# Fitting an Antibody to a DMP19 Domain

The surface this antibody covers is mostly helical, with adjoining loops, and mixes acidic, amide and aromatic side chains. It belongs to a DNA mimic protein DMP19 C-terminal domain-containing protein from Bacteroidota. None of these binders has been made or assayed, so every structure and outcome is a prediction.

Target sequence: MIKSMRRGTIINRILSLFGFSERTKQNNSNKSIYASLTEQIIDTTSDDLLLQIIFANLSDKLQSGAYNKQYETVTSWNKSRQAIYMICQLEAEVNNGGYDQFYFNNSGLFYKDLPDALKLIGATKFADLTERANNAFEKEKLKIDEHPDGITEGFNKYIENLPLYKFDIEFYKLNQNKNLQQLQINYIRKNKKEFID

Starting antibody Fv: VH: QITLKESGPTLVKPTQTLTLTCTFSGFPLNRPRIKLSWIRQPPGKALEWLASIQAYDFKQYNPSLKSRLTVTKDTSKNQVVLTMTNMDPVDTATYYCARKDDYSFDYWGQGTLVTVSS VL: DIQMTQSPSSLSTSVGDRVTITCRASQDFFSKPAWYQQKPGKAPKLLIYDTSKLQSGVASRFSGSGSGTDFTFTISSLQPEDVATYFCQQHNFNRFTFGQGTKLEIK

Predicted starting complex, target first:
Amino acid sequence: MIKSMRRGTIINRILSLFGFSERTKQNNSNKSIYASLTEQIIDTTSDDLLLQIIFANLSDKLQSGAYNKQYETVTSWNKSRQAIYMICQLEAEVNNGGYDQFYFNNSGLFYKDLPDALKLIGATKFADLTERANNAFEKEKLKIDEHPDGITEGFNKYIENLPLYKFDIEFYKLNQNKNLQQLQINYIRKNKKEFID
Amino acid sequence: QITLKESGPTLVKPTQTLTLTCTFSGFPLNRPRIKLSWIRQPPGKALEWLASIQAYDFKQYNPSLKSRLTVTKDTSKNQVVLTMTNMDPVDTATYYCARKDDYSFDYWGQGTLVTVSS
Amino acid sequence: DIQMTQSPSSLSTSVGDRVTITCRASQDFFSKPAWYQQKPGKAPKLLIYDTSKLQSGVASRFSGSGSGTDFTFTISSLQPEDVATYFCQQHNFNRFTFGQGTKLEIK
């Protein structure tokens, strides 16, 4: 049974539960621990670690594919996996640098899909907010397409002047008590079969 | 062109409150992507992030120290202020002001050594 | 929280040699590590961001690579002015964690 599983994943989890991981001198990266999720792993993982473990599993699946096909790979997953991956990126980027940073970084590949992902997990206020931010971004993006000055430099100047800060403020207010993380945790526990291998 | 400079006391007694000021120039603090951060380094030890603040007073604190830290800003003076309560000799460190852009710290002040002893 | 483990903790080698420093994160989360150089008595200086991107004004002999939890910093040909301590850095949900550092010396 154990040998039919991905390298090191379930064995490492069991050993970790009994404090064996340090004694066995685990050479594996965190990938191998989270590469094969089970209902038991989800059920026994505390809330404060659950989202990290799910995201690590999804990130590992993405690393198995070509980096330049990130959108195609993620959108080939079931909707629950897509939603958690996209929402984790949205929250991390907006908390770190606002919607400006979210659109500028690779996370912006998913901007059109985020409102539906947020609705799926019951984050309707965050979905409405993100849809309004998307509309403002798209309106200003059309103005960039009319400039002749080049792709990267023009985009950076556009982002620096884009008035997205009001959406950032609203996001921070909605998320004061880590509400978006809790909504994701609740969704994962209710739908854990969507996240197992 | 971009500069950051830390100022404040170099010697603090145990239990006292430390107040440090970072004065910056060469960039505006008007976007969430750009944050001013406090990072400390005890002698011979690793850097430890303490706090960050951005344009809209969104503040982030190292959770292990959050109860002791306050960060504020005065954008009219291009200043960010760190307050750290109940100082202890283990808090002896060089305290840096640094600018965060995206996920990294691209500009640093020279640092100020704060010694905590009686 | 993410822990960063650097290897080796110290290194002594010759001018012109290739230097390799590794950094391992305890978890794979938003793999965008950065690398810093710190000379004695000085503030850290950003060399590499977003895993492999060279900061403006930094010499091209410095490079970074890696994926997942394992990252590598390389000096292609060590110069006398490269004597310093080198740190990796990562983030997790807007928390920032630094490696313990690698002290680099010239024989």
């Amino acid at each position: 049974m154990i040998k039919s599983m991905r390298r090191g994943t379930i064995i490492n989890r069991i050993l970790s539960l009994f404090g064996f991981s340090e004694r066995t001198k685990q050479n594996n990266s965190n990938k191998s621990i989270y590469a094969s999720l089970t209902e038991q792993i989800i059920d026994t993982t505390s809330d404060d670690l659950l989202l990290q473990i799910i995201f690590a599993n999804l990130s590992d699946k993405l690393q198995s594919g070509a980096y330049n096909k990130q959108y195609e790979t993620v959108t080939s997953w079931n909707k629950s996996r897509q939603a958690i991956y996209m929402i984790c990126q949205l929250e991390a980027e907006v908390n770190n640098g606002g919607y400006d940073q979210f659109y500028f970084n690779n996370s912006g590949l998913f901007y059109k899909d985020l409102p539906d992902a947020l609705k799926l997990i019951g984050a309707t206020k965050f979905a409405d907010l993100t849809e309004r931010a998307n509309n403002a971004f798209e309106k200003e993006k059309l103005k960039i397409d009319e400039h002749p000055d080049g792709i990267t430099e023009g985009f950076n100047k556009y982002i620096e002047n884009l008035p997205l800060y009001k959406f950032d403020i609203e996001f921070y207010k909605l998320n004061q008590n880590k509400n978006l993380q809790q909504l994701q945790i609740n969704y994962i526990r209710k739908n854990k079969k969507e996240f197992i291998d | 062109q971009i500069t950051l400079k830390e100022s404040g006391p170099t010697l603090v007694k145990p239990t006292q409150t430390l107040t440090l000021t970072c004065t910056f120039s060469g960039f505006p603090l008007n976007r969430p992507r750009i944050k001013l951060s406090w990072i400390r380094q005890p002698p011979g030890k690793a850097l430890e992030w303490l706090a960050s603040i951005q344009a809209y007073d969104f503040k982030q604190y190292n959770p292990s120290l959050k109860s002791r830290l306050t960060v504020t800003k005065d954008t009219s003076k291009n200043q960010v202020v760190l307050t750290m309560t109940n100082m202890d000799p283990v808090d002896t460190a060089t305290y840096y002001c640094a600018r965060k852009d995206d996920y990294s710290f691209d500009y640093w002040g020279q640092g100020t050594l704060v010694t905590v002893s009686s | 929280d993410i822990q960063m483990t650097q290897s080796p903790s110290s290194l002594s080698t010759s001018v012109g040699d290739r230097v390799t420093i590794t950094c391992r994160a305890s978890q794979d989360f938003f793999s965008k590590p950065a690398w810093y150089q710190q000379k004695p008595g000085k503030a850290p200086k950003l060399l590499i961001y977003d895993t492999s991107k060279l900061q403006s004004g930094v010499a091209s002999r410095f490079s970074g690579s890696g994926s997942g939890t394992d990252f590598t910093f390389t000096i292609s040909s060590l110069q006398p002015e490269d004597v310093a301590t080198y740190f990796c850095q990562q983030h997790n949900f807007n928390r920032f964690t630094f490696g313990q550092g690698t002290k680099l010396e010239i024989k």

Numbering runs sequentially along each chain. Each trial edits the baseline, the best design so far.

## Trial 1

Q: Heavy-chain Asp101, in CDR-H3, has no steady target contact. Does D101Y make this a better binder?

A: No, predicted binding is about the same, and the baseline stays. The tyrosine hydrogen-bonds to target Glu160 in a shifted pose, perhaps merely replacing a bond to water.

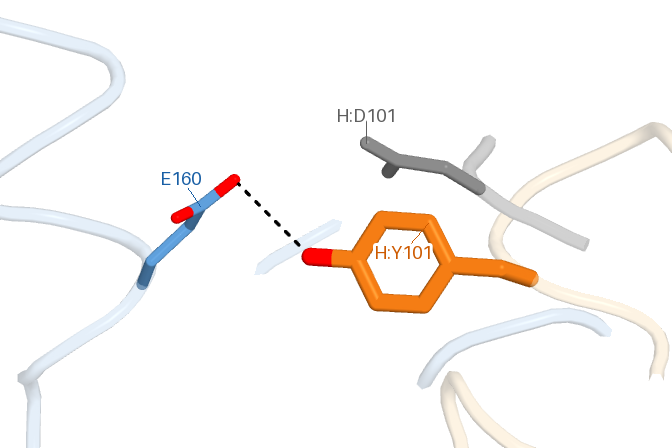
Heavy-chain D101Y beside target Glu160, with the old side chain gray, the new one orange and target residues blue. Dashes in these pictures mark polar contacts in a single prediction; the text follows the consensus of the predictions, so the two can differ.

## Trial 2

Q: Heavy-chain Arg31, in CDR-H1, forms a salt bridge with target Asp100 and touches Glu160. Heavy-chain Asp102, in CDR-H3, hydrogen-bonds to target Asn96, Gln101 and Asn105, close to Glu93. Does R31K+D102G reduce binding?

A: No, predicted binding increases, and this becomes the baseline. Heavy-chain Lys31 pairs with target Glu160 and touches Tyr165, while the glycine keeps the backbone bond to Asn96. Heavy-chain Arg33 gains a hydrogen bond to target Gln101. Removing a negative charge near Glu93 plausibly relieves repulsion, though neither edit is tested alone.

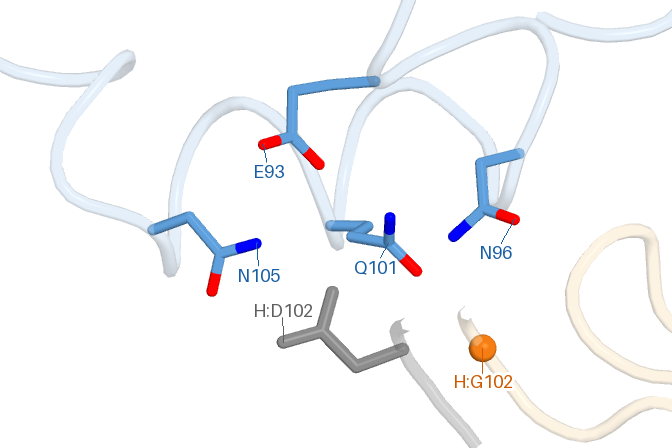
Heavy-chain D102G with target Glu93, Asn96, Gln101 and Asn105.

## Trial 3

Q: Heavy-chain Pro32, in CDR-H1, nestles against target Gly97, Tyr165, Asp168 and Tyr172. What's the binding verdict on P32R?

A: Very unfavorable: far weaker predicted binding, so proline stays. No reliable pose emerges. Arginine is probably too large for this enclosed spot.

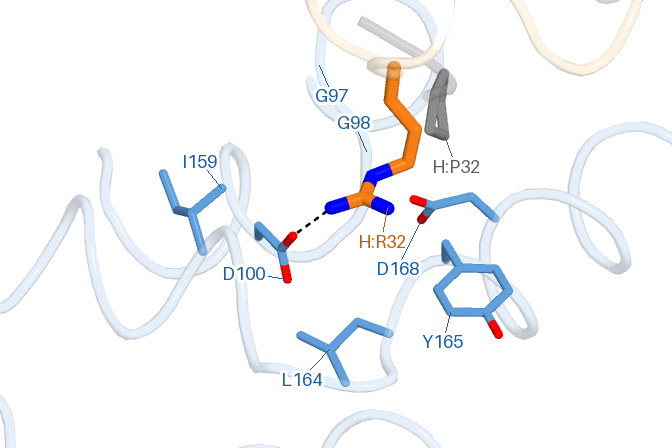
Heavy-chain P32R with target Gly97, Tyr165 and Asp168.

## Trial 4

Q: Heavy-chain Tyr103, in CDR-H3, hydrogen-bonds to target Glu93 and lies against both Glu93 and Asn96. Does Y103N improve the binder?

A: No, it is predicted to be worse and is dropped. The asparagine bonds to target Gln101 instead, and contacts around Asn96 rearrange. A short amide likely cannot replace the ring's reach and packing.

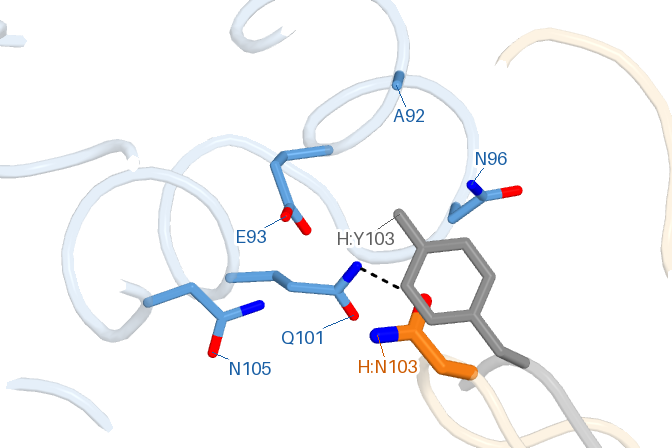
Heavy-chain Y103N with target Glu93, Asn96 and Gln101.

## Trial 5

Q: Light-chain Phe30, in CDR-L1, rests on target Tyr85. Does F30G weaken binding?

A: No, computed binding holds, and the baseline is unchanged. Glycine makes no steady contact, which suggests the ring contributes little in this design.

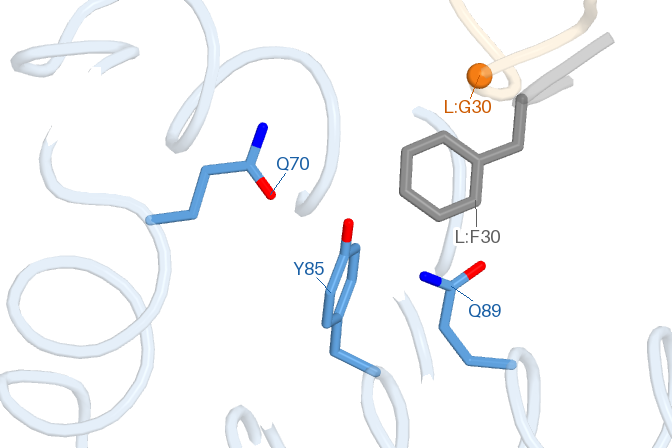
Light-chain F30G with target Gln70, Tyr85 and Gln89.

## Trial 6

Q: Heavy-chain Lys31 contacts target Glu160 and Tyr165, while heavy-chain Asp57, in CDR-H2, has no steady partner. Light-chain Phe93, in CDR-L3, touches target Gln52, Phe55 and Cys88. What's the verdict on heavy-chain K31H+D57N with light-chain F93I?

A: Unfavorable: weaker predicted binding, so none is kept. The histidine bonds to target Asp100 and touches Ile159, the asparagine stays unengaged, and the isoleucine retains only Phe55. The lost salt bridge or the reduced aromatic packing could be responsible.

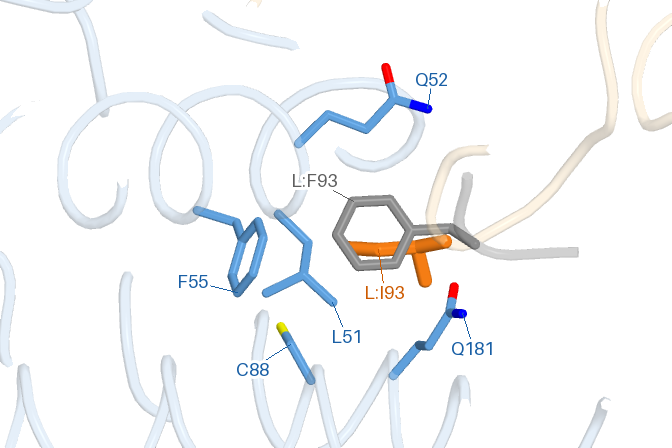
Light-chain F93I with target Gln52, Phe55 and Cys88.

## Trial 7

Q: Heavy-chain Lys31 pairs with target Glu160. In CDR-H2, heavy-chain Tyr56 touches target Ile169, and heavy-chain Phe58 lies on target Asn95 and Tyr172. Does K31Y+Y56R+F58I make a better binder?

A: No, a far worse one is predicted, with no dependable pose, and the baseline stands. Removing a salt bridge and both CDR-H2 rings at once may leave too little to hold this side.

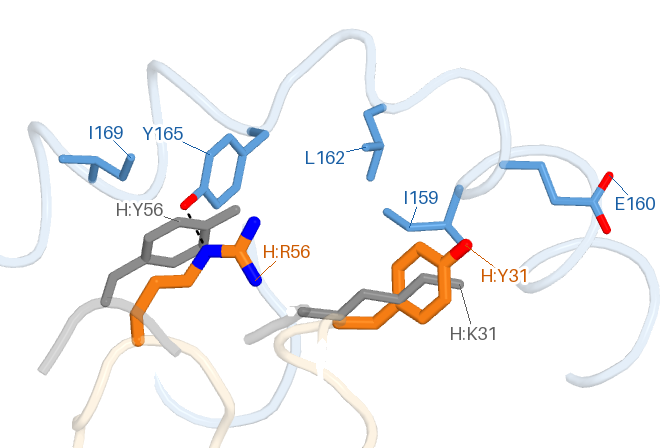
Heavy-chain K31Y+Y56R with target Glu160, Tyr165 and Ile169.

## Trial 8

Q: Consider heavy-chain Phe58 alone, against target Asn95 and Tyr172. Does F58I reduce binding?

A: Yes, modelled binding falls, so phenylalanine stays. Isoleucine reaches only Tyr172, and heavy-chain Tyr103 loses its packing against target Glu93. The broad ring seems to span this surface better than a branched side chain. The loss is smaller than in trial 7, implying that the other edits there add harm.

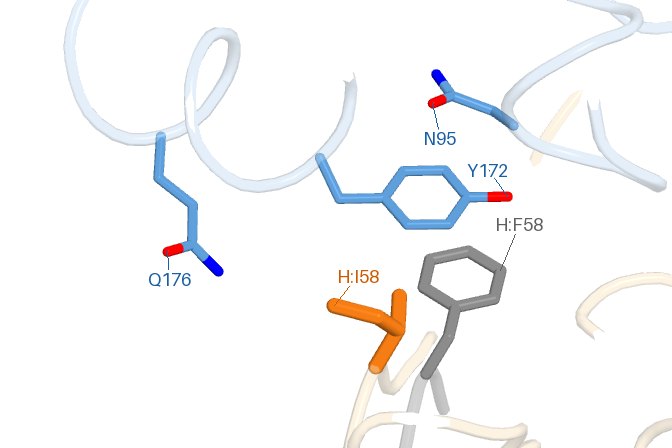
Heavy-chain F58I with target Asn95, Tyr172 and Gln176.

## Trial 9

Q: Heavy-chain Asp57 has no steady contact, and light-chain Arg95, in CDR-L3, grazes target Gln52. What's the verdict on heavy-chain D57Y with light-chain R95H?

A: Unfavorable: predicted binding weakens, and both are discarded. The tyrosine meets target Tyr172, Lys173 and Gln176, while the histidine finds no partner. As the pose shifts, heavy-chain Gly102 loses its bond to target Asn96, and contacts with target Gly97 and Cys88 lapse. These losses may outweigh the added packing, but the contacts give no clear explanation.

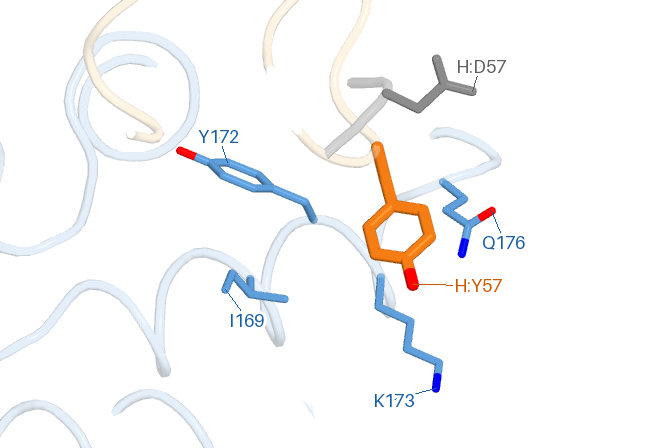
Heavy-chain D57Y with target Tyr172, Lys173 and Gln176, the old binder laid onto the new pose.

## Trial 10

Q: Heavy-chain Tyr56 touches target Ile169. Light-chain Phe93 covers target Gln52, Phe55 and Cys88, and light-chain Arg95 brushes Gln52. Does heavy-chain Y56R with light-chain F93E+R95N improve the binder?

A: No, it is predicted to be far worse and is set aside. No trustworthy pose results. Putting charges where rings meet nonpolar surface is probably costly, although no single edit can be blamed.

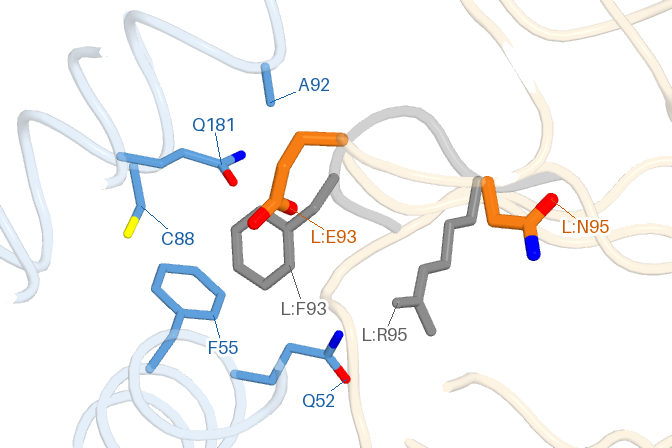
Light-chain F93E+R95N laid onto the earlier pose, with target Gln52, Phe55 and Cys88.

## Trial 11

Q: Heavy-chain Gln54, in CDR-H2, grazes target Tyr172, and heavy-chain Tyr103 engages target Glu93 and Asn96. Light-chain Phe96, in CDR-L3, just reaches target Asn96. Does heavy-chain Q54Y+Y103S with light-chain F96Q reduce binding?

A: Yes, predicted binding drops sharply, leaving no reliable pose, and the baseline remains. Losing the Tyr103 ring probably contributes, as in trial 4, though the other edits may matter too.

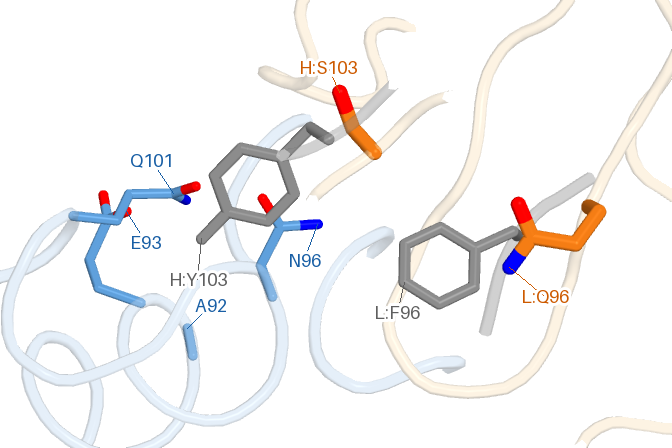
Heavy-chain Y103S and light-chain F96Q with target Glu93 and Asn96.

## Trial 12

Q: Heavy-chain Pro32 sits among target Gly97, Tyr165, Asp168 and Tyr172. Heavy-chain Lys100, in CDR-H3, hydrogen-bonds to target Asn96. What's the verdict on P32W+K100Y?

A: Very unfavorable: much weaker computed binding, and neither edit is kept. The binder cannot be placed with confidence. Tryptophan likely crowds position 32, as arginine seems to, while the effect of K100Y is unresolved.

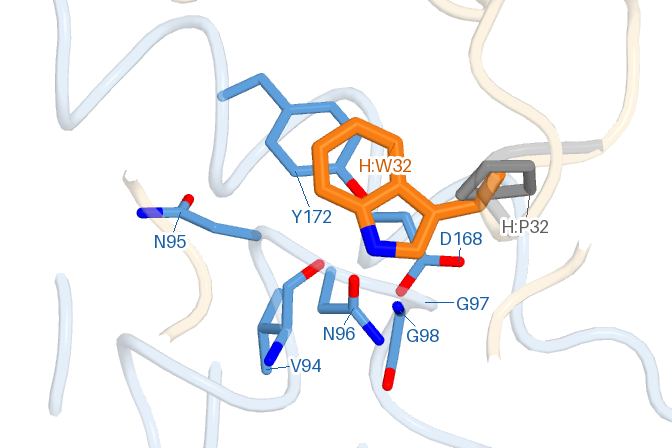
Heavy-chain P32W laid onto the earlier pose, with target Gly97, Asp168 and Tyr172.

## Trial 13

Q: Light-chain Lys32, in CDR-L1, pairs with target Glu93 in the starting design but has no steady contact in the baseline. Does K32Y make a better binder?

A: Yes, it is predicted to, and it becomes the baseline. The tyrosine lies against target Arg23 and Asn105, while contacts around Asn96 and Gly97 are both gained and lost. A ring probably offers useful packing where the flexible lysine sits idle.

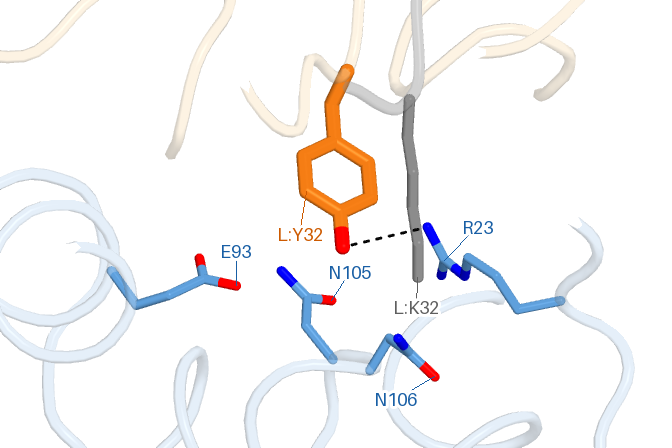
Light-chain K32Y with target Arg23, Glu93 and Asn105.

## Trial 14

Q: Heavy-chain Pro32 now touches target Tyr165, Asp168 and Tyr172, and heavy-chain Gln54 also meets Tyr172. Light-chain Arg95 has no steady contact. Does heavy-chain P32A+Q54N with light-chain R95V reduce binding?

A: No, predicted binding increases, and all three are kept. The alanine touches target Gly97, the asparagine only skims Tyr172, and the valine stays unengaged. Heavy-chain Tyr56 gains target Tyr165 and Tyr172. Target Asn96 regains its bond to heavy-chain Gly102 but loses heavy-chain Lys100 and light-chain Phe96. Smaller side chains may let the loops settle better, though no edit is isolated.

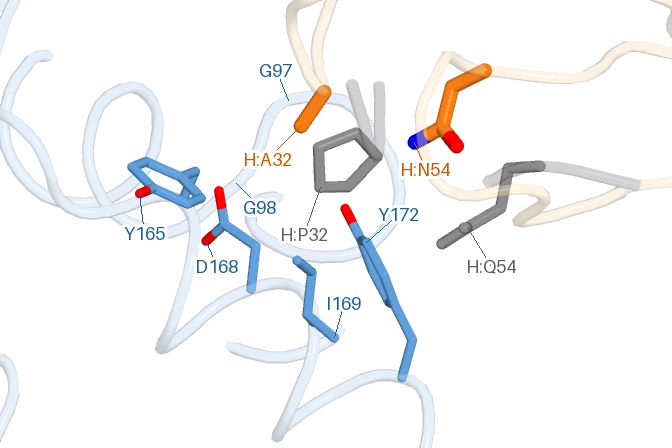
Heavy-chain P32A+Q54N with target Gly97, Tyr165 and Tyr172.

## What this target wants

The best design comes from trial 14 and is predicted to bind far better than the start. It carries heavy-chain R31K+P32A+Q54N+D102G and light-chain K32Y+R95V.

Final sequence: VH: QITLKESGPTLVKPTQTLTLTCTFSGFPLNKARIKLSWIRQPPGKALEWLASINAYDFKQYNPSLKSRLTVTKDTSKNQVVLTMTNMDPVDTATYYCARKDGYSFDYWGQGTLVTVSS VL: DIQMTQSPSSLSTSVGDRVTITCRASQDFFSYPAWYQQKPGKAPKLLIYDTSKLQSGVASRFSGSGSGTDFTFTISSLQPEDVATYFCQQHNFNVFTFGQGTKLEIK

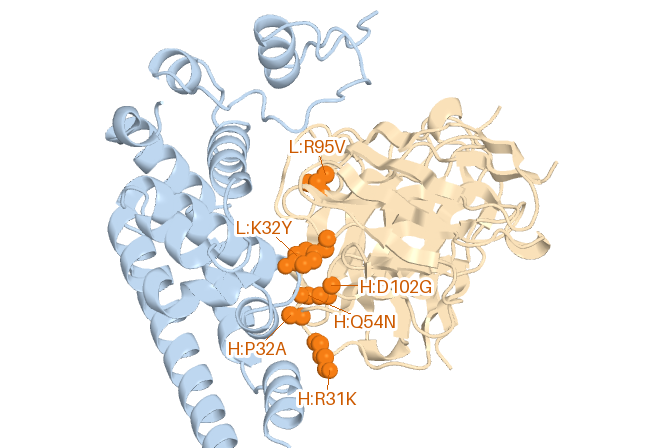
The final complex, target pale blue and binder pale orange, with side chains that differ from the start as orange spheres.

The predictions favor aromatic side chains around a hydrogen-bonded center at target Glu93 to Asn96. Single edits support heavy-chain Tyr103 against target Glu93 and Asn96, heavy-chain Phe58 across target Asn95 and Tyr172, and light-chain Tyr32 beside target Asn105. Combined edits suggest keeping heavy-chain Tyr56 near target Ile169 and light-chain Phe93 on target Phe55. Heavy-chain Arg33 and Lys35 and light-chain Asn94 supply hydrogen bonds but are never varied.

The predictions also favor a small residue at heavy-chain position 32, and glycine at 102 together with lysine at 31. They argue against bulk at heavy-chain 32 and, less directly, against an acid near target Glu93 or charges replacing the rings that meet nonpolar surface.